A minibinder for a BTB domain-containing protein from Caenorhabditis brenneri

A methionine, flanked by aliphatic side chains and bordered by charged ones, marks the site considered here. It lies in the helical C-terminal region of a BTB domain-containing protein from Caenorhabditis brenneri. All structures are modeled, so every effect on binding is a prediction rather than a measurement.

Target sequence: MFDFIERDGRSFFGHKQIVKLQSKMISDKDWIRVPKSITVEELCVFLQVTHGVRLQLTAKELKRTIEIASRFGFINTVRYCEQQLIKKDEQSKLKLTRKIKLAVKFKLERYLNHLIKQIKSPERLMRILKRLKIEKLSSESMKTFVGKYLELIDI

Starting binder: MEDFRERFRRFYRDILKFLLRFFPKNKKPPKDEVKKEMERLWDILPPYDDPELYEEYEEILQRAKQ

This is the structural model for those sequences.
Amino acid sequence: MFDFIERDGRSFFGHKQIVKLQSKMISDKDWIRVPKSITVEELCVFLQVTHGVRLQLTAKELKRTIEIASRFGFINTVRYCEQQLIKKDEQSKLKLTRKIKLAVKFKLERYLNHLIKQIKSPERLMRILKRLKIEKLSSESMKTFVGKYLELIDI
Amino acid sequence: MEDFRERFRRFYRDILKFLLRFFPKNKKPPKDEVKKEMERLWDILPPYDDPELYEEYEEILQRAKQ
Repeated sequence: MFDFIERDGRSFFGHKQIVKLQSKMISDKDWIRVPKSITVEELCVFLQVTHGVRLQLTAKELKRTIEIASRFGFINTVRYCEQQLIKKDEQSKLKLTRKIKLAVKFKLERYLNHLIKQIKSPERLMRILKRLKIEKLSSESMKTFVGKYLELIDI
Repeated sequence: MEDFRERFRRFYRDILKFLLRFFPKNKKPPKDEVKKEMERLWDILPPYDDPELYEEYEEILQRAKQ
């Protein structure tokens, strides 16, 4: 058993081999303390997704699970949630800039590539770039934006 | 020295910063000026003998030539 110790001292359990296989940040420990900012409900959703339970999650729940999975280094959980965000994107009422901010913050490269297809002019791309902190972008995200700009000006 | 990903990060970052200089009046830079700036930024990157840098830059330049 691997223990996730939540903010009130209760333990939630993951399968040791699944947890250690999926997270680069978890090595020889059999427990981790969960930050107080993560609720018990959010932790339970994260643990279920990580262990293969295919819940029907809202975009808000997918975003939150990505945040938690990223914090603990659960790359496969992030990828699963990312694919669900892409799959459900046409049902989302979030603005494109907000979705792009999420994608760049958590290095969701497939989601970013999906979202930039919706940008049809170099002027819109530049407006979006102005709202980002370009110094904090990953090199892959920066490459994606450069490539999109060149596409939009027909290079 | 730094990781080659970090060198590419600086290259792409500086291209994005160049593009944003034109944005205060919602103007886009002329196509020729974008190409010229990319070539300038490429010429100041070290080192020249990294094959992955050449492949990635050539990929972007081919798009600019088409």

The binder has 66 residues in three helices, and its first helix lies across target M142 and V146. Each step alters the working design, the best so far, and is compared with it.

Step 1. With Y to A at position 12 and L to D at position 16, the binder is predicted to bind the target less avidly. In the first helix, Y12 rests on target M142, K143 and V146, and L16 on L129, I134, M142 and V146. The variant has no reliable pose. Removing a ring and placing a carboxylate among nonpolar groups could each be costly, and both substitutions are dropped.

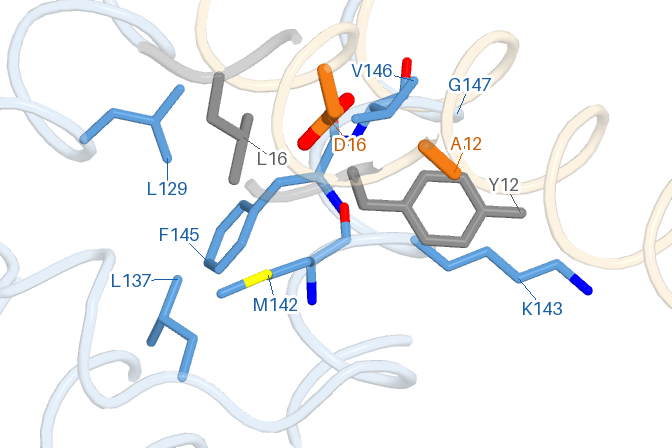
Y12 to A and L16 to D, overlaid on the earlier pose near target L129, M142 and V146, with old side chains gray, new ones orange and target residues blue. Only one of the repeated predictions is pictured each time, with dashes for its possible hydrogen bonds; the discussion ignores those that don't recur across predictions.

Step 2. With L to F at position 20 and F to Y at position 23, modeled engagement with the target intensifies. Farther along the first helix, F20 keeps the leucine's contacts with target L129, K130 and I134 and also reaches M126. Y23 stays on M126, trades R127 and K130 for E123 and Y149, and hydrogen-bonds to Y149. Either the wider nonpolar coverage or the new bond may help. Both substitutions enter the working design.

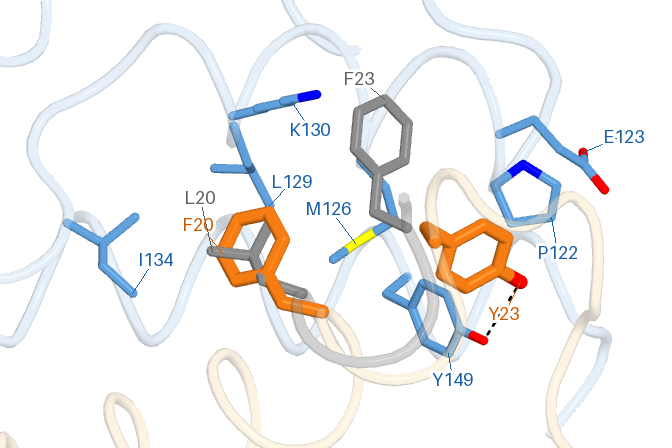
L20 to F and F23 to Y beside target M126, L129, K130, I134 and Y149.

Step 3. For R to L at position 13, K to L at position 28 and A to L at position 64, the predicted binding verdict is an improvement. L13, in the first helix, gives up a salt bridge to target E135 but still lies against E135 and M142 and adds I134. In the loop, L28 settles on P122 and E123, which the lysine only grazes. L64, in the third helix, finds no lasting contact. Binder K17 loses its bridge to E135 and Y23 its bond to Y149, so nonpolar packing seems to outweigh these polar links. All three substitutions are kept.

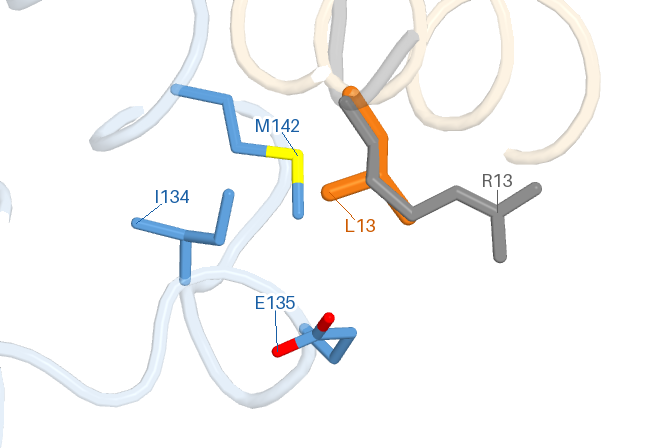
R13 to L beside target I134, E135 and M142.

Step 4. With F to R at position 8 and Y to L at position 12, predicted binding worsens sharply. F8, early in the first helix, has no persistent partner, whereas R8 forms a salt bridge with target E140. L12 keeps M142 and K143 but exchanges V146 for S139. The new bridge does not rescue the pair, which is discarded.

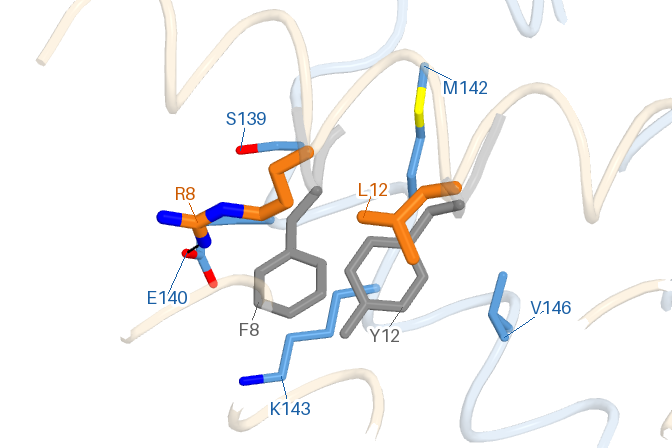
F8 to R and Y12 to L near target S139, E140, M142 and V146.

Step 5. Substituting R to Y at position 9, L to F at position 19 and V to L at position 34 is expected to make the binder bind much worse. R9 hydrogen-bonds to the target backbone at E135 and L137, L19 lies on M126 and Y149, and V34, in the second helix, touches I153 and I155. Bulkier replacements may crowd these places, but no dependable pose emerges to show which matters. None is retained.

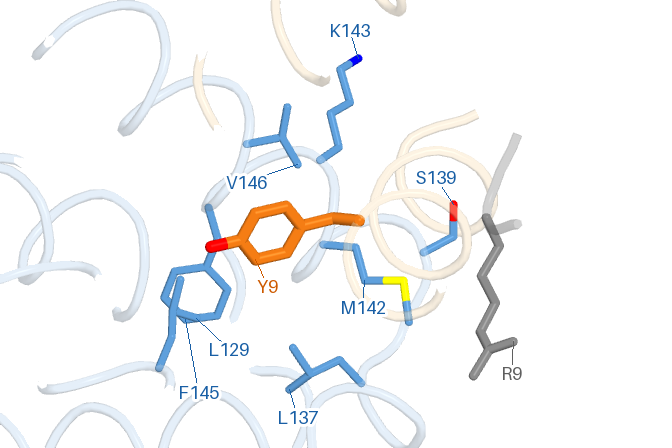
R9 to Y, overlaid on the earlier pose near target L137, S139 and M142.

Step 6. With Y to L at position 12 alone, the binder is expected to hold the target less tightly. Leucine meets target M142, K143 and V146 just as tyrosine does, so the identity of the partners does not explain the loss. A broad ring plausibly covers them more fully than a branched chain. Y12 stays.

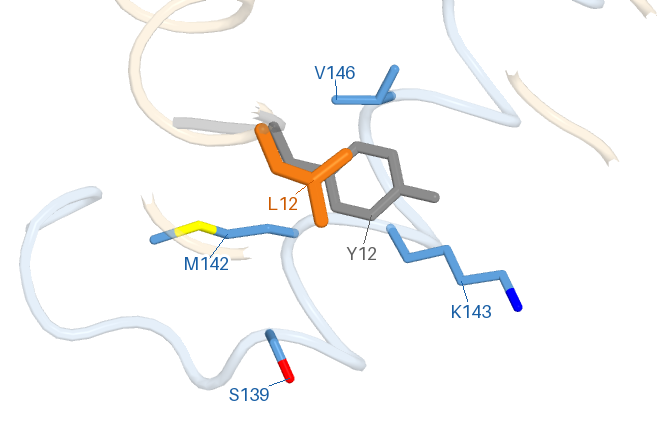
Y12 to L against target M142, K143 and V146.

Step 7. With P to E at position 24, W to A at position 42 and E to D at position 59, predicted engagement fades greatly. The original residues, one from each helix, make no sustained contact with the target, yet the variant lacks a credible pose. The cause may lie in the binder's own fold, perhaps in the loss of the large tryptophan. The set is rejected.

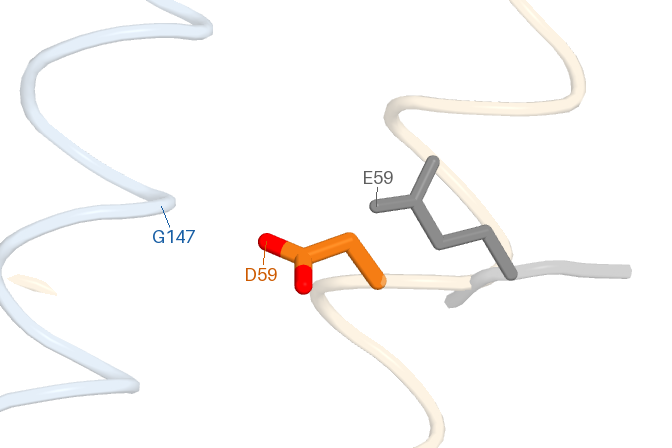
E59 to D, overlaid on the earlier pose near target G147.

Step 8. For R to E at position 63, the computed verdict is weaker binding. From the third helix, R63 lies against target L150 and I155, while glutamate merely brushes I155. Binder E56 also loses its packing on K143. The shorter chain probably covers less surface, and its negative charge may suit the target's acidic end poorly. R63 remains.

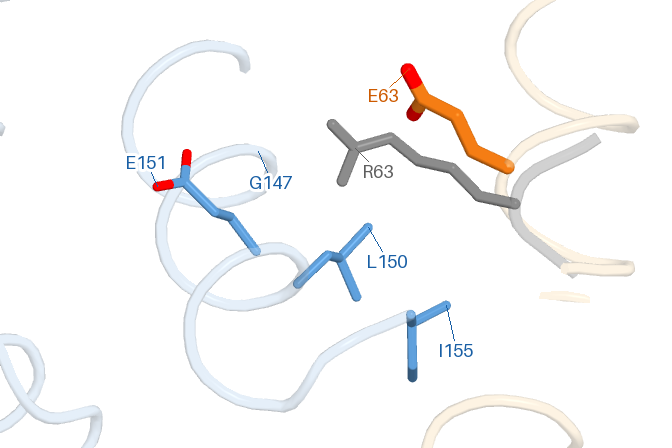
R63 to E near target L150, E151 and I155.

Step 9. With P to T at position 30, predicted binding improves. Neither residue at this loop position touches the target consistently, so contacts offer no explanation. Releasing the proline's backbone constraint might let the loop settle more favorably. T30 joins the working design.

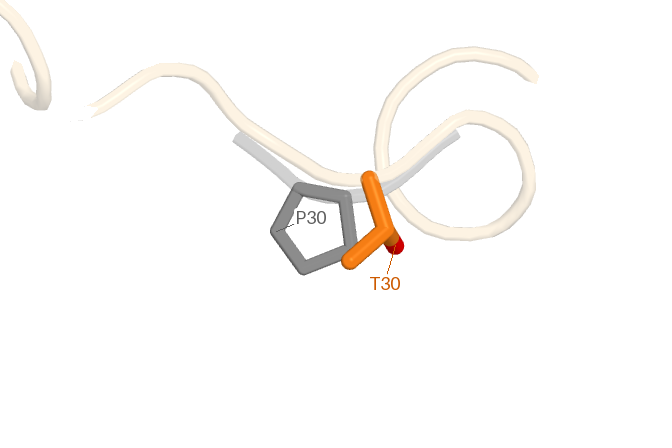
P30 to T, with no target residue near enough to draw.

Step 10. Substituting L to E at position 19 and Y to W at position 23 is predicted to make the binder bind far worse. L19 covers target M126 and Y149, and Y23 now lies on M126, R127 and K130. The variant cannot be placed with confidence. A charge on this nonpolar patch is a reasonable suspect, although the larger ring may contribute. Neither is adopted.

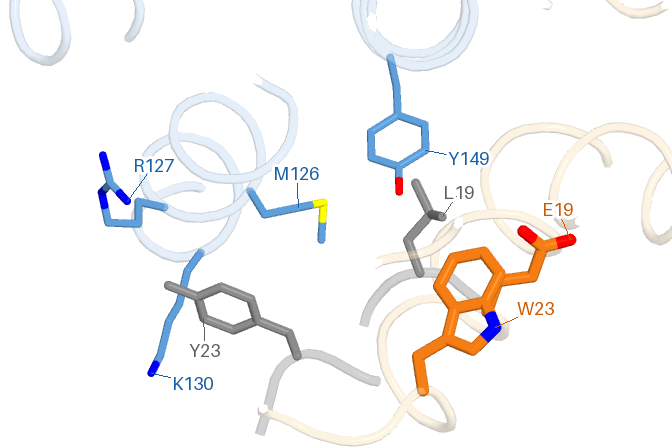
L19 to E and Y23 to W, overlaid on the earlier pose near target M126, R127, K130 and Y149.

Step 11. With F to R at position 8 and R to A at position 9, the binder is predicted to bind more avidly. R8 forms a salt bridge with target E140 and both touches and hydrogen-bonds to S139, despite the nearby positive charge of K143. A9 keeps S139 but gives up M142 and the backbone bonds. Elsewhere, binder L28, P29 and I60 gain contact with target I153, Y149 and L150, respectively. Both substitutions are carried forward, and their success suggests that R8 is not in itself the trouble in step 4.

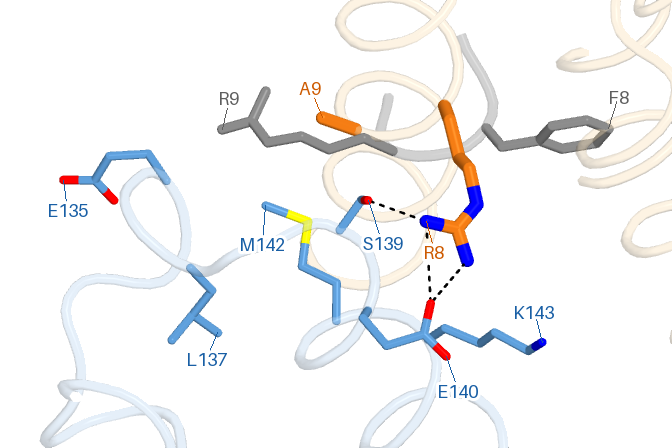
F8 to R and R9 to A near target E135, L137, S139 and E140.

Step 12. With R to K at position 8, modeled engagement weakens. Lysine preserves the bridge to target E140 but not the hydrogen bond to S139, and binder L28 and P29 slip off I153 and Y149. Charge alone appears insufficient, since arginine's guanidinium can serve the serine and the glutamate together. R8 is retained.

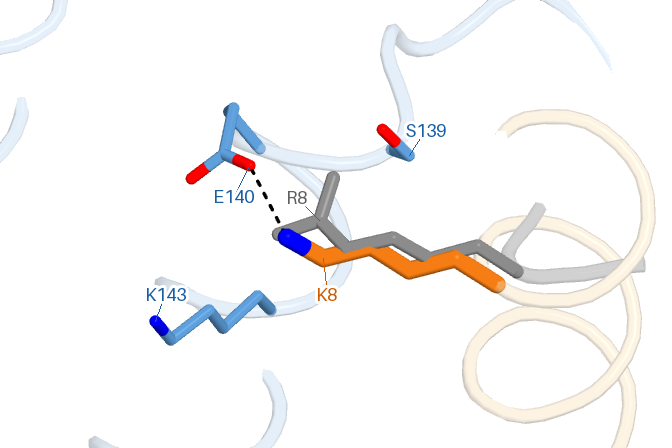
R8 to K beside target S139, E140 and K143.

Step 13. For Y to N at position 23, the predicted verdict is essentially steady binding. Asparagine loses the ring's contacts with target M126 and R127, but binder P24 comes to rest on P122 and E123, and E59 pairs with K143. These gains may offset the loss. The working design keeps Y23.

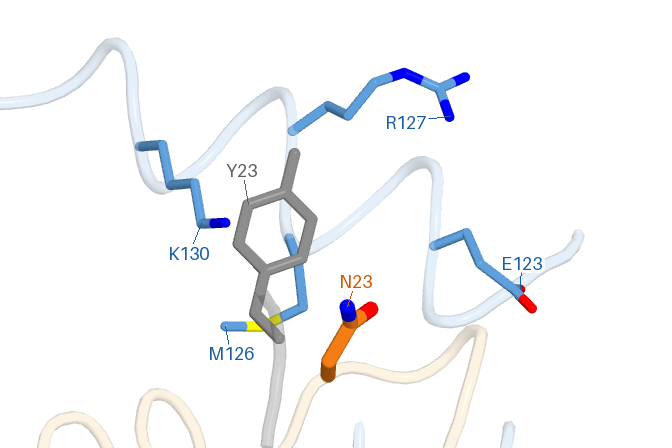
Y23 to N near target E123, M126, R127 and K130.

Step 14. With N to E at position 26 and R to T at position 63, modeled binding worsens greatly. N26, in the loop, only skims target E123, whereas R63 lies on I155 and hydrogen-bonds to its backbone. No trustworthy pose results. Shortening residue 63 may hurt, as in step 8, and E26 could repel E123. Both are set aside.

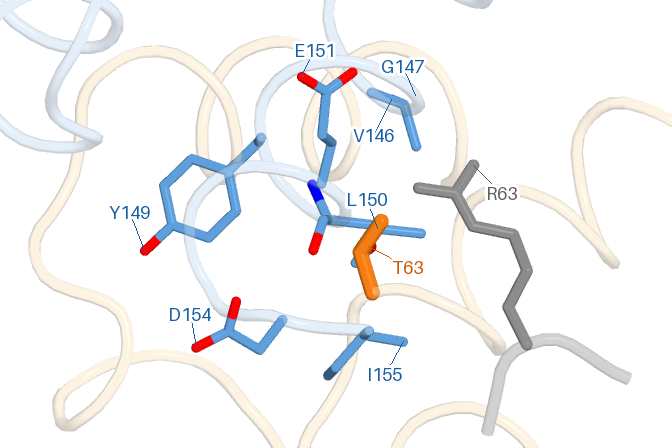
R63 to T, overlaid on the earlier pose near target L150, D154 and I155.

Step 15. Substituting Y to E at position 12 and L to V at position 28 is expected to make the binder bind much worse. Y12 covers target M142, K143 and V146, and L28 touches P122 and I153. The variant's placement is uncertain. Every replacement tried for Y12 removes the ring and accompanies a loss, which implicates that position without clearing V28. The pair is dropped.

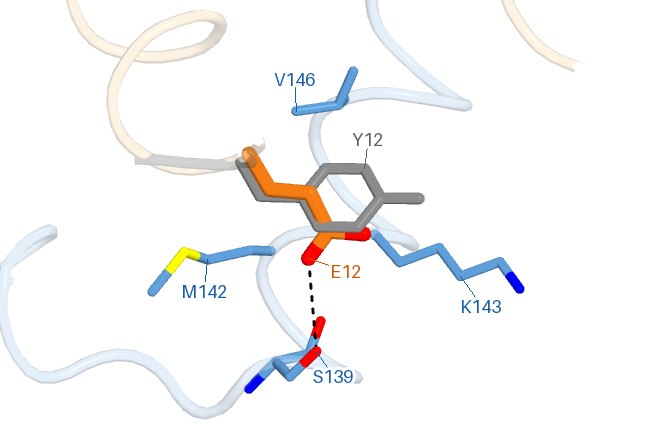
Y12 to E near target S139, M142, K143 and V146.

Step 16. With L to M at position 16, the binder is expected to bind about as before. Methionine keeps target M142 and exchanges V146 for L129 and I134. One flexible nonpolar chain apparently does much the same work as the other. L16 stays.

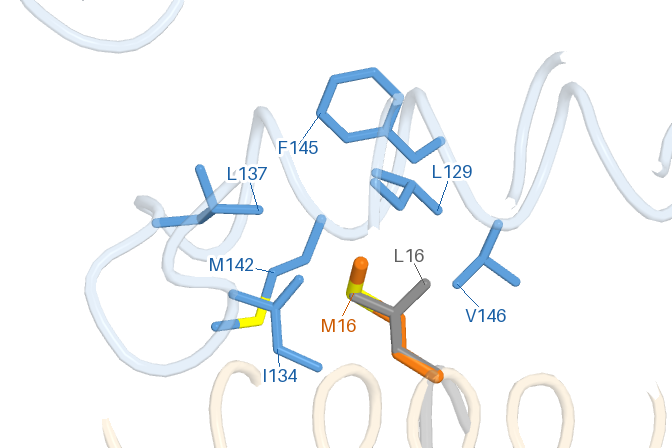
L16 to M among target L129, I134, M142 and V146.

Step 17. With E to P at position 56, computed engagement fades. E56, in the third helix, leans on target K143 and forms a salt bridge with it. Proline does neither, and binder R8 also loses hold of S139. Both the missing charge and a distorted helix could contribute. E56 is kept.

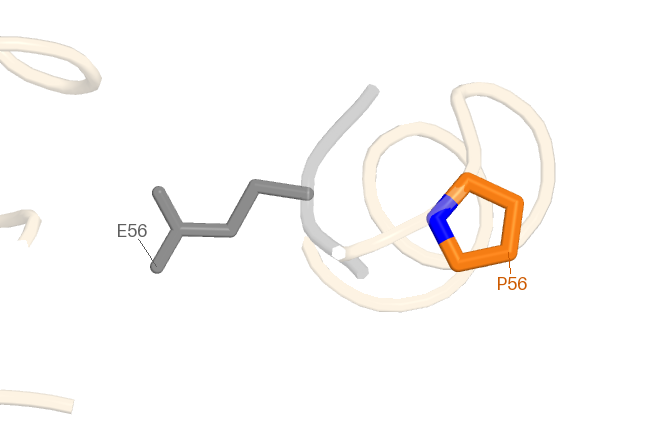
E56 to P, with the earlier binder overlaid on the new pose and no target residue near enough to draw.

The best design overall comes from step 11 and combines the substitutions of steps 2, 3, 9 and 11. It has a confidently modeled interface and is predicted to bind far better than the starting binder.

Final binder: MEDFRERRARFYLDILKFLFRFYPKNKLPTKDEVKKEMERLWDILPPYDDPELYEEYEEILQRLKQ

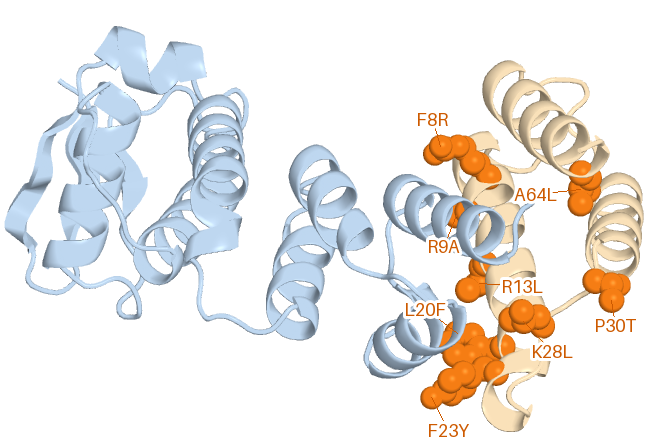
The final complex, with the target pale blue, the binder pale orange and side chains that differ from the start shown as orange spheres.

For this target, the predictions favor a nonpolar face on the binder's first helix. It has an aromatic ring at position 12 over target M142, K143 and V146, and leucine or methionine at 16. Leucines at 13 and 19 and phenylalanine at 20 extend it toward target I134, M126 and Y149, although none of these is tested alone. Position 23 is more forgiving. The loop does well with leucine at 28 and threonine at 30.

Around this face, the models favor arginine at 8 for target S139 and E140, accompanied by alanine at 9, glutamate at 56 for K143, and arginine at 63 for I155. They disfavor a smaller side chain at 12, lysine at 8, proline at 56 and glutamate at 63. On the evidence of combined substitutions only, they also argue against acidic residues at 12, 16 and 19.